User: A phenylalanine on a helix marks the site I am looking at. The target is a cyanobacterial protein, the cytotoxic translational repressor of a toxin-antitoxin stability system, and the binder is a nanobody.

Target sequence: MKLEVRYARSFLQDLQNLESAAYEQIYKFVFHEFMQFNQIQDLPELHRISADAIFYRFSVDQYLIGIEVTGHIVKFLRVLPKPDI

Starting nanobody: EVQVVESGGGLVQPGGSLRLSCAASGFTPDEFILIMAWYRQAPGNQHERVAIIILDIVIRYRDSVKGRFTISRDNAKNTGYLQMNSLKSEDTAVYYCATLVRRSGSAGDTKDYWGQGTQVTVSS

A model of the two together, with the target as the first chain:
Amino acid sequence: MKLEVRYARSFLQDLQNLESAAYEQIYKFVFHEFMQFNQIQDLPELHRISADAIFYRFSVDQYLIGIEVTGHIVKFLRVLPKPDI
Amino acid sequence: EVQVVESGGGLVQPGGSLRLSCAASGFTPDEFILIMAWYRQAPGNQHERVAIIILDIVIRYRDSVKGRFTISRDNAKNTGYLQMNSLKSEDTAVYYCATLVRRSGSAGDTKDYWGQGTQVTVSS
Repeated sequence: MKLEVRYARSFLQDLQNLESAAYEQIYKFVFHEFMQFNQIQDLPELHRISADAIFYRFSVDQYLIGIEVTGHIVKFLRVLPKPDI
Repeated sequence: EVQVVESGGGLVQPGGSLRLSCAASGFTPDEFILIMAWYRQAPGNQHERVAIIILDIVIRYRDSVKGRFTISRDNAKNTGYLQMNSLKSEDTAVYYCATLVRRSGSAGDTKDYWGQGTQVTVSS
């Protein structure tokens, strides 16, 4: 079963605000590469955020992407830089 | 079968303006345009993205056209526009409209549709 993708307004606003190199990287992943995944378990550095297994985060290079998962529907919520060390 | 048609190209002098249109048609009831983008290609070059609009939220431009070009869309008419001001000779190219079309409520296939291109020539 293929994943169905949604995009929150907050995610698109975060995307608009990325610097150019980061924008291109996240754009390519989200709108082109993500379609190759059949299940979220294959996402890089996937972490469950909530006990009800609805909210997750995963990594793309120096960025964290937050998602909401209900069944086969994946909604992109936020994209934020990883914290500095 | 979505079809995309560009119009508004032509010959213009440096410093002039043109407005390109991108008319999309042939949608099923569940389809909508997620992304509209304008690309251009001069002879011997690869396609380069000039401007992109995702819904009404993401609007980005190639650095060489920032401040001169404006992308917009009219969702009621399924039409996008590229207003090109202060045109320079290096803007001479065939301009293509590309759309990423998505079905609402279905398992998430998207498809790119490209127009045939419209020539823009900036020459004195």

How do they meet?

Expert: That phenylalanine, target F31, and nearby Y27 lie against the binder's CDR1 and CDR2 loops. CDR2 also covers the target helix around L12 and Q16, while CDR3 reaches the strand around V5. Numbering runs sequentially along each chain, without an antibody scheme. All the structures and binding effects here are computed predictions, not measurements.

User: Binder V58 rests on target L12, L15, Q16 and Y23, R102 hydrogen-bonds to the V5 backbone, and S106 grazes E4. Is the interaction likely to be reinforced by V58I, R102M and S106P?

Expert: No, likely badly undermined. The variant has no reliable pose, so contacts cannot explain the loss or single out a swap. The starting design remains our reference, the best so far.

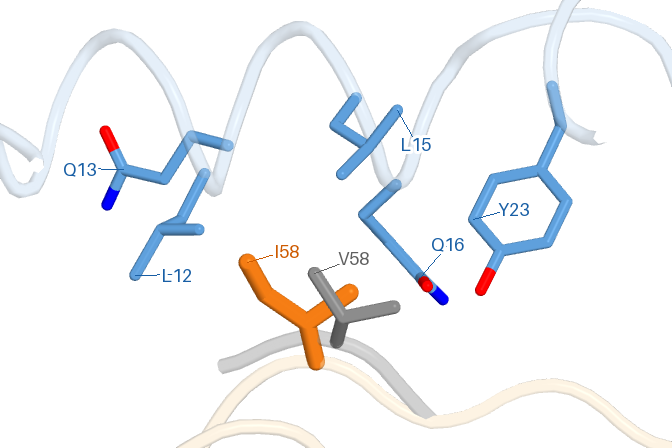
V58I overlaid on the earlier pose, with the old side chain gray, the new one orange, and target residues including L12, Q16 and Y23 blue. Each close-up shows one of several predicted models, with close polar atoms joined by dashes; only those that persist from model to model count as bonds in the text.

User: Binder D56 forms a salt bridge with target R9. R60 bonds to the target backbone at Q16 and L18 and leans on Y23, while G108 skims L3, E4 and M35. Would D56Q, R60E and G108N likely compromise the binder's hold?

Expert: Yes, likely severely, and no dependable pose emerges. Glutamate cannot donate hydrogen bonds to backbone carbonyls as arginine does, which makes R60E a suspect, though D56Q also removes a paired charge.

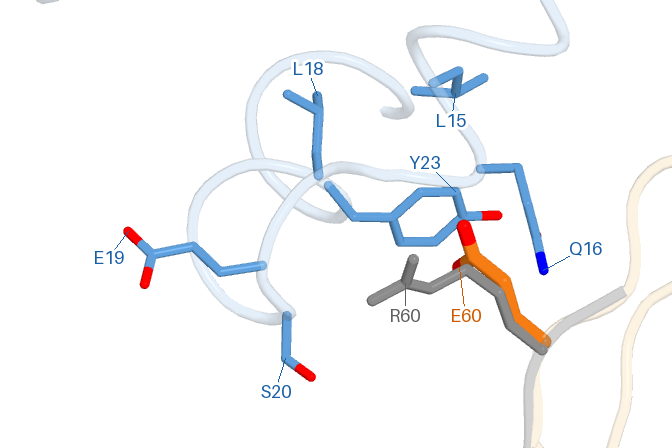
R60E overlaid on the earlier pose, beside target Q16, L18 and Y23.

User: Binder I52 sits against target Y27, G105 brushes E4, and D109 pairs with K2. Is binding preserved, improved or reduced following I52F, G105F and D109E?

Expert: Greatly reduced, in the prediction, with the binder's placement uncertain. The new rings may be too bulky, but no swap is isolated.

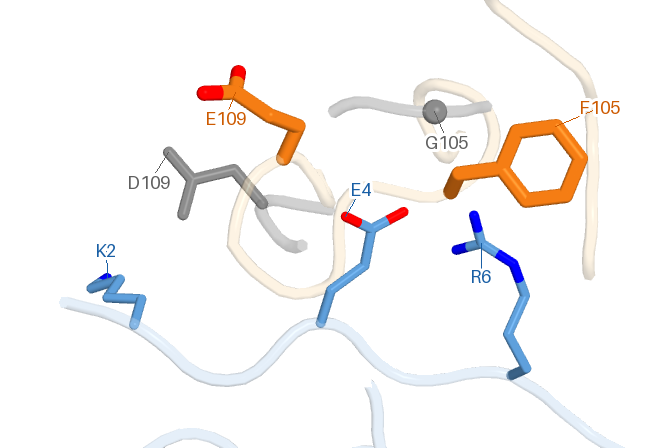
G105F and D109E overlaid on the earlier pose, near target K2, E4 and R6.

User: Binder R102 touches target V5 and bonds to its backbone, close to the positive R6. Is the interaction likely to be reinforced by R102Q alone?

Expert: Yes, likely reinforced, and this variant becomes the reference. Q102 keeps the V5 bond, and binder R60 adds one to the target's L15 backbone. Glutamine probably helps by supplying a hydrogen bond without repelling R6.

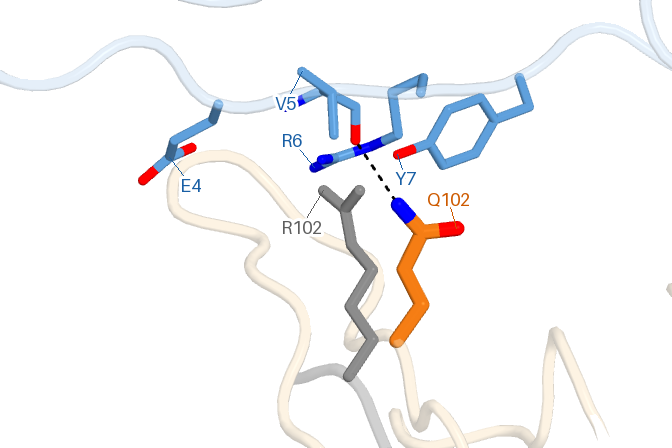
R102Q beside target E4, V5, R6 and Y7.

User: Binder K111 has no lasting contact with the target. Would K111R likely compromise the hold?

Expert: Unlikely; the hold probably stays about the same. R111 finds no partner either, although binder A107 now meets target L3. Keeping the charge at an unengaged position plausibly changes little. The swap is not carried forward.

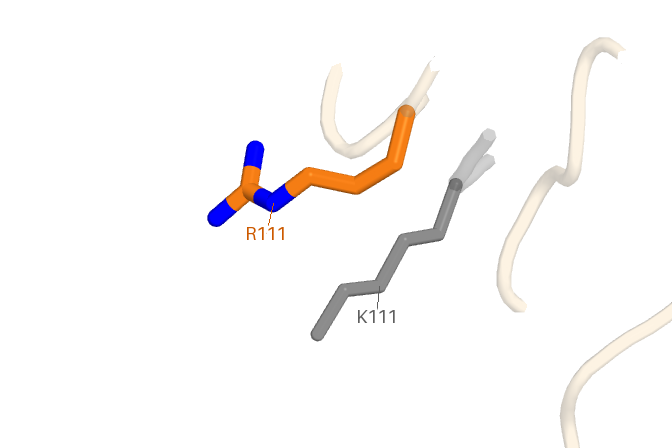
K111R, with no target residue near enough to draw.

User: In this reference, binder D109 no longer engages the target steadily. Is binding preserved, improved or reduced following D109E?

Expert: Predicted to be roughly preserved, so the reference stands. E109 is equally unengaged. This suggests that I52F or G105F drove the earlier loss, though that variant also had R102.

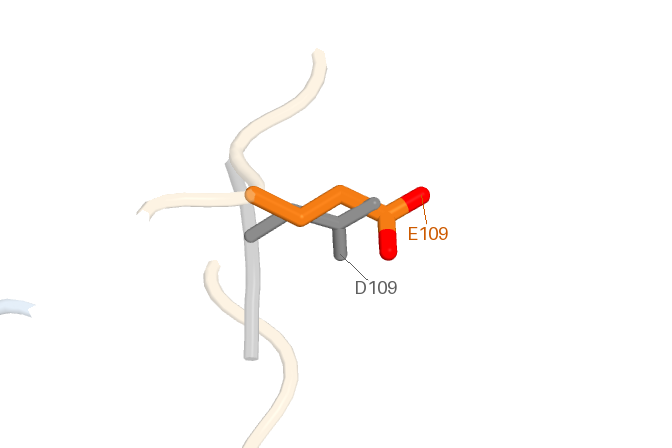
D109E with the old binder overlaid on the new pose and no target residue within range.

User: Binder R60 now bonds to the target backbone at L15, Q16 and L18 and to the Q16 side chain, and lies on Y23. R103 has no stable partner, and G108 grazes target E4. Are R60V, R103Y and G108Y likely to reinforce the interaction?

Expert: No, they likely undermine it heavily, leaving no trustworthy pose. Valine cannot make arginine's side-chain bonds, a plausible cause, although the tyrosines may contribute.

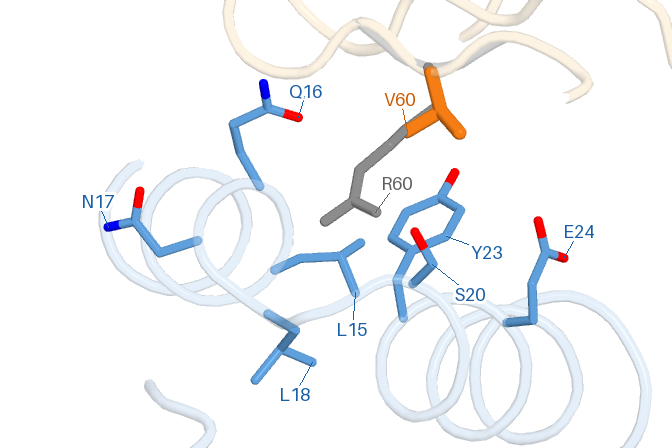
R60V overlaid on the earlier pose, near target L15, Q16, L18 and Y23.

User: Binder L34 nestles against target Y7 and F31. Would L34G likely compromise the hold?

Expert: Yes, likely severely. This swap alone leaves the pose unresolved. Glycine probably strips the nonpolar cover from those rings, and may also loosen CDR1.

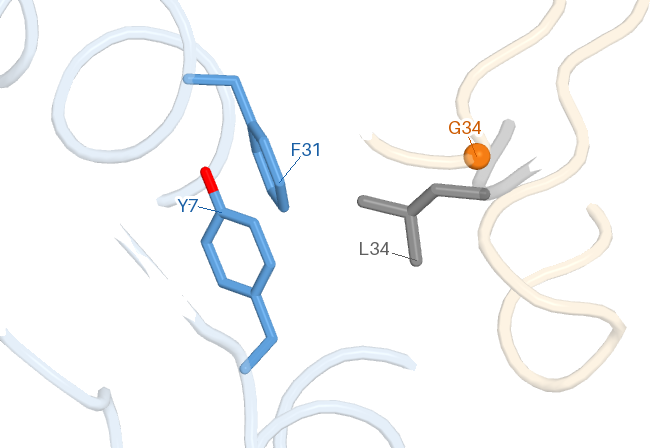
L34G beside target Y7 and F31.

User: Binder S104 and D109 lack steady partners, and G108 only brushes target E4. Is binding preserved, improved or reduced following S104N, G108K and D109S?

Expert: Improved, by prediction, and all three enter the reference. K108 hydrogen-bonds to target N38 and the M35 backbone, N104 skims E4 and R6, and S109 stays free. Binder L100 now meets target F31, Q102 bonds to Y7, and G105 pairs backbone to backbone with V5. The binder's D56 loses its bridge to R9, and R60 its bond to L15. CDR3 seems to settle more closely, but no single swap can take the credit.

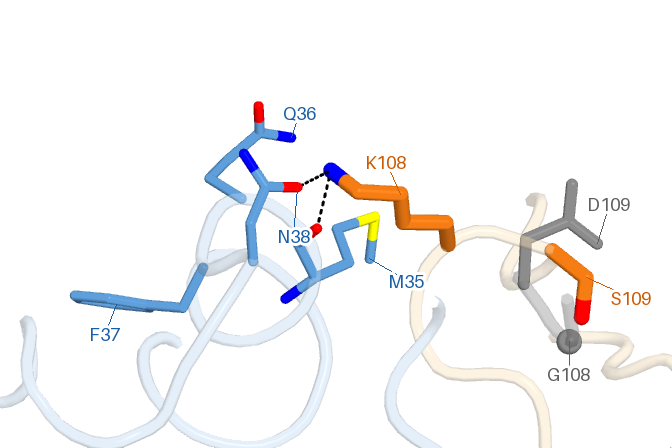
G108K and D109S near target M35 and N38, with the old binder overlaid on the new pose.

User: Binder R60 still bonds to the target's Q16 and L18 backbone and rests on Y23. Is the interaction likely to be reinforced by R60W?

Expert: No, likely much undermined. W60 keeps the Y23 contact but loses the backbone bonds. Other CDR2 contacts shift: binder V58 leaves target L12 and L15, I54 trades Y27 for L12, I52 reaches Y23, and D56 regains R9. Covering Y23 is apparently not enough without arginine's hydrogen bonds.

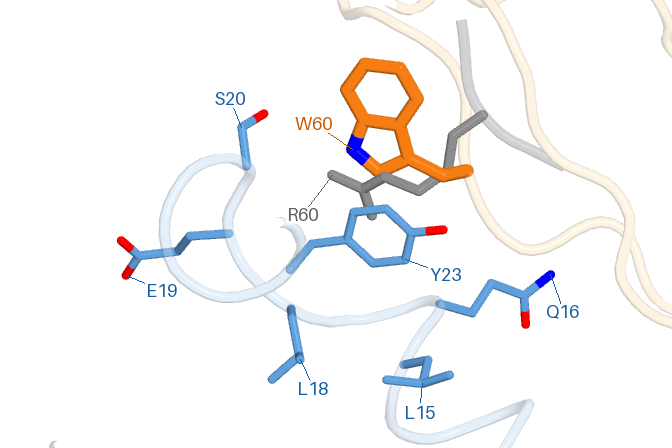
R60W beside target Q16, L18 and Y23.

User: Binder D30 makes no steady contact, I35 lies against target Y27 and F31, and S106 grazes K2, L3 and E4. Would D30G, I35L and S106R likely compromise the hold?

Expert: Unlikely; the hold would probably tighten, and this becomes the reference. L35 keeps only F31, while G30 and R106 have no stable partners. Binder Q102, A107 and K108 lose their respective contacts with target Y7, F34 and M35. These changes do not explain the gain.

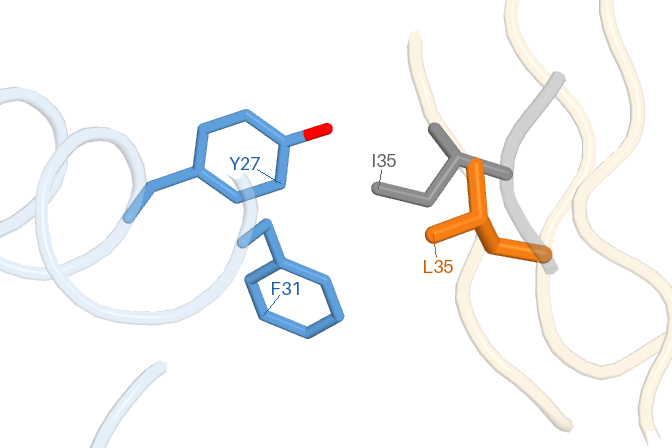
I35L beside target Y27 and F31.

User: Binder I59 bonds through its backbone to target Q16, L100 covers F31, and K108 now lies along R6 and I73, despite R6's like charge. Is binding preserved, improved or reduced following I59Q, L100D and K108T?

Expert: Predicted to be sharply reduced. Q59 keeps the backbone bond, but D100 leaves F31 and T108 merely brushes target K2. A carboxylate suits an aromatic face poorly, so lost packing at 100, and perhaps at 108, is a likely cause.

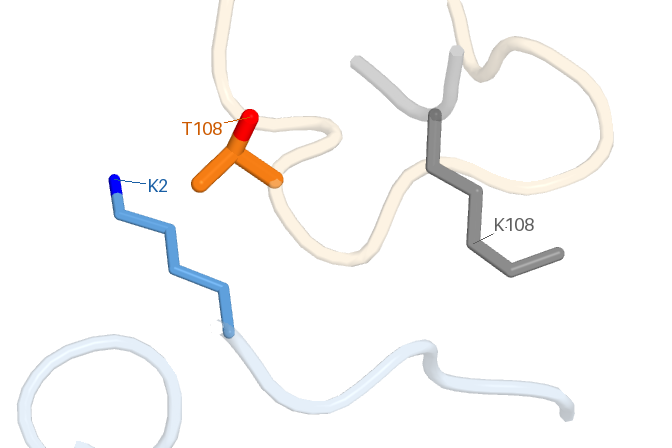
K108T near target K2, with the old binder overlaid on the new pose.

User: Binder T28 has no regular partner, N104 bonds to target R6, and K108 rests on R6 and I73. Are T28E, N104S and K108G likely to reinforce the interaction?

Expert: No, they likely undermine it greatly, and the pose becomes uncertain. Shortening both CDR3 side chains may release R6, though T28E cannot be excluded.

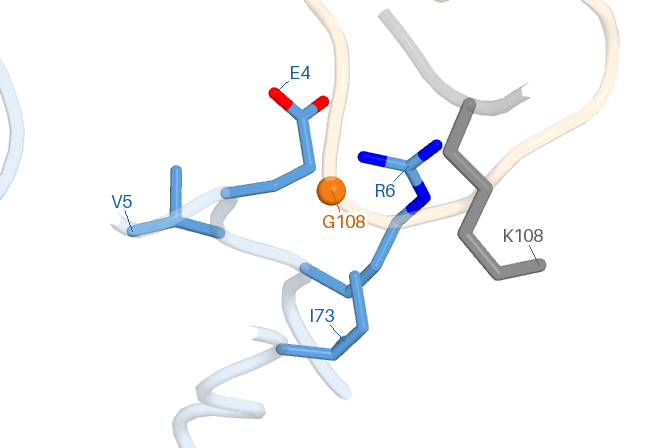
K108G overlaid on the earlier pose, near target R6 and I73.

User: Binder V58 sits among target L12, L15 and Y23, the I59 backbone bonds to Q16, and S109 skims E4 and R6. Would V58Q, I59Y and S109Y likely compromise the hold?

Expert: Yes, likely by a wide margin. Yet Q58 bonds to target Y23 and the L12 backbone, Y109 to K2 and R60 to S20, while R106 bridges to E4. Y59 only grazes Q16. Losing that backbone bond and putting an amide in a nonpolar patch may outweigh all the added polar contacts.

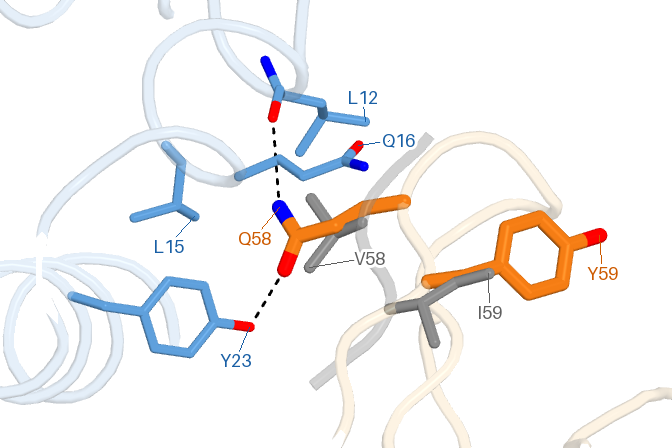
V58Q and I59Y beside target L12, L15, Q16 and Y23.

User: Binder N104 and K108 engage target R6, with K108 also on I73 and S109 lightly touching E4 and R6. Is binding preserved, improved or reduced following N104S, K108G and S109D?

Expert: Strongly reduced, the prediction says, with no reliable placement. This undoes the earlier trio of CDR3 swaps and supports their value as a group.

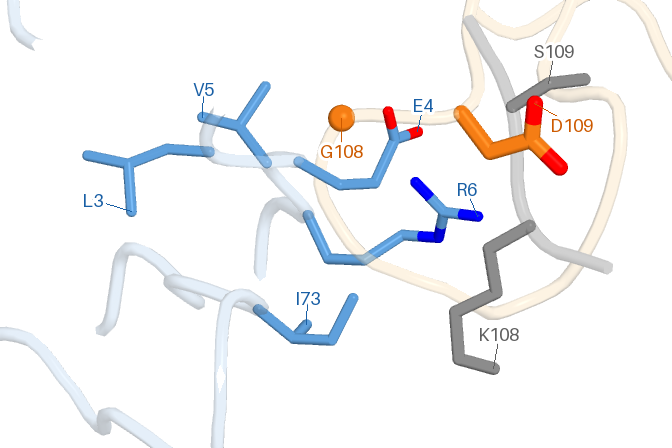
K108G and S109D overlaid on the earlier pose, near target E4, R6 and I73.

User: Binder I57 lies across target R9, L12 and Q13, K108 meets R6 and I73, and S109 brushes E4 and R6. Is the interaction likely to be reinforced by I57L, K108G and S109R?

Expert: No, likely badly undermined, without a settled pose. Every variant that removes K108 has fared poorly, hinting that its packing matters, but each carries other swaps too.

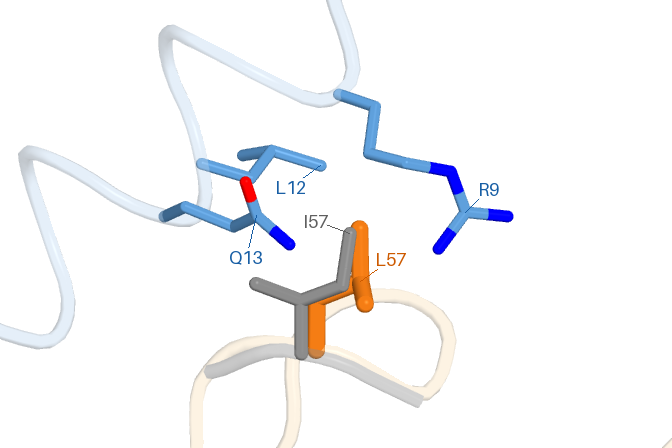
I57L beside target R9, L12 and Q13.

User: Binder I54 touches target L12 and F31, R60 bonds to L15, Q16 and L18 beside Y23, and S109 grazes E4 and R6. Would I54L, R60K and S109P likely compromise the hold?

Expert: Yes, likely severely; no convincing pose remains. Lysine keeps the charge but probably cannot span several carbonyls as arginine's broad tip does. Altered branching at 54 or a rigid proline could also hurt.

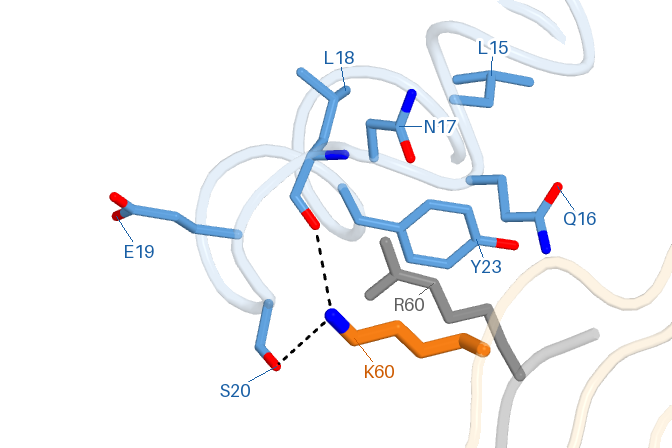
R60K beside target L15, Q16, L18 and Y23.

User: Binder I59 bonds to target Q16, R60 holds that same backbone stretch and Y23, and K108 meets R6 and I73. Is binding preserved, improved or reduced following I59S, R60Y and K108T?

Expert: Expected to be far reduced, with the pose unresolved. That fits the loss seen with tryptophan at 60, although the swaps cannot be separated here.

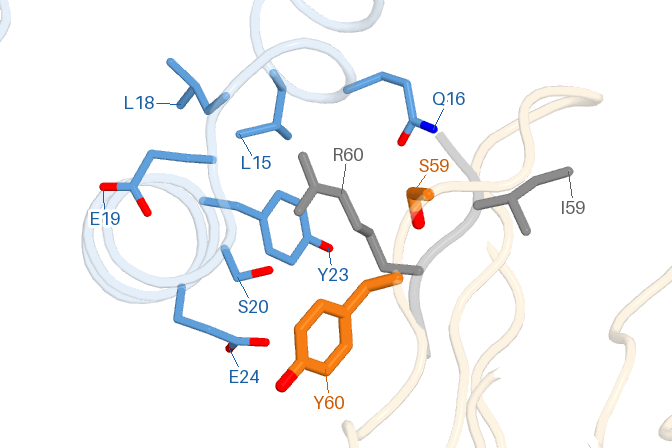
R60Y and I59S overlaid on the earlier pose, near target Q16, L18 and Y23.

User: Which design comes out best overall?

Expert: The reference carrying D30G, I35L, R102Q, S104N, S106R, G108K and D109S. It is predicted to bind far better than the start, with a confidently modelled interface.

Final sequence: EVQVVESGGGLVQPGGSLRLSCAASGFTPGEFILLMAWYRQAPGNQHERVAIIILDIVIRYRDSVKGRFTISRDNAKNTGYLQMNSLKSEDTAVYYCATLVQRNGRAKSTKDYWGQGTQVTVSS

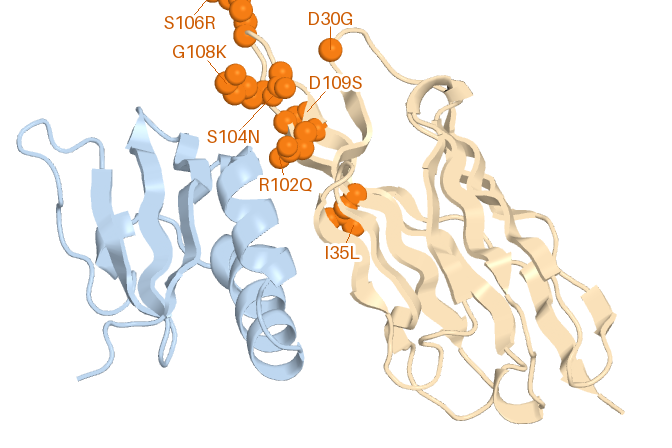
The whole final complex, with the target pale blue, the binder pale orange, and side chains that differ from the start as orange spheres.

User: What does this target want from a binder?

Expert: The predictions favor arginine at binder position 60, donating hydrogen bonds to the target backbone at L15, Q16 and L18, and a nonpolar side chain such as leucine at 34, against target Y7. Single swaps support both. Around them, binder L35, I52, I54 and L100 cover the target's Y27 and F31 patch, L55, I57 and V58 gather on L12, and the I59 backbone bonds to Q16. Binder R49 and D56 add salt bridges to target E24 and R9.

Along the target strand, they favor a neutral donor such as glutamine at binder 102, bonding to V5 without repelling R6. Binder N104, K108 and S109 are favored as a set, so a positive charge near R6 is not always harmful.

They disfavor replacing R60 or cutting back L34. Less certainly, since those swaps come in groups, they also disfavor removing K108 or placing polar side chains at 58 and 100.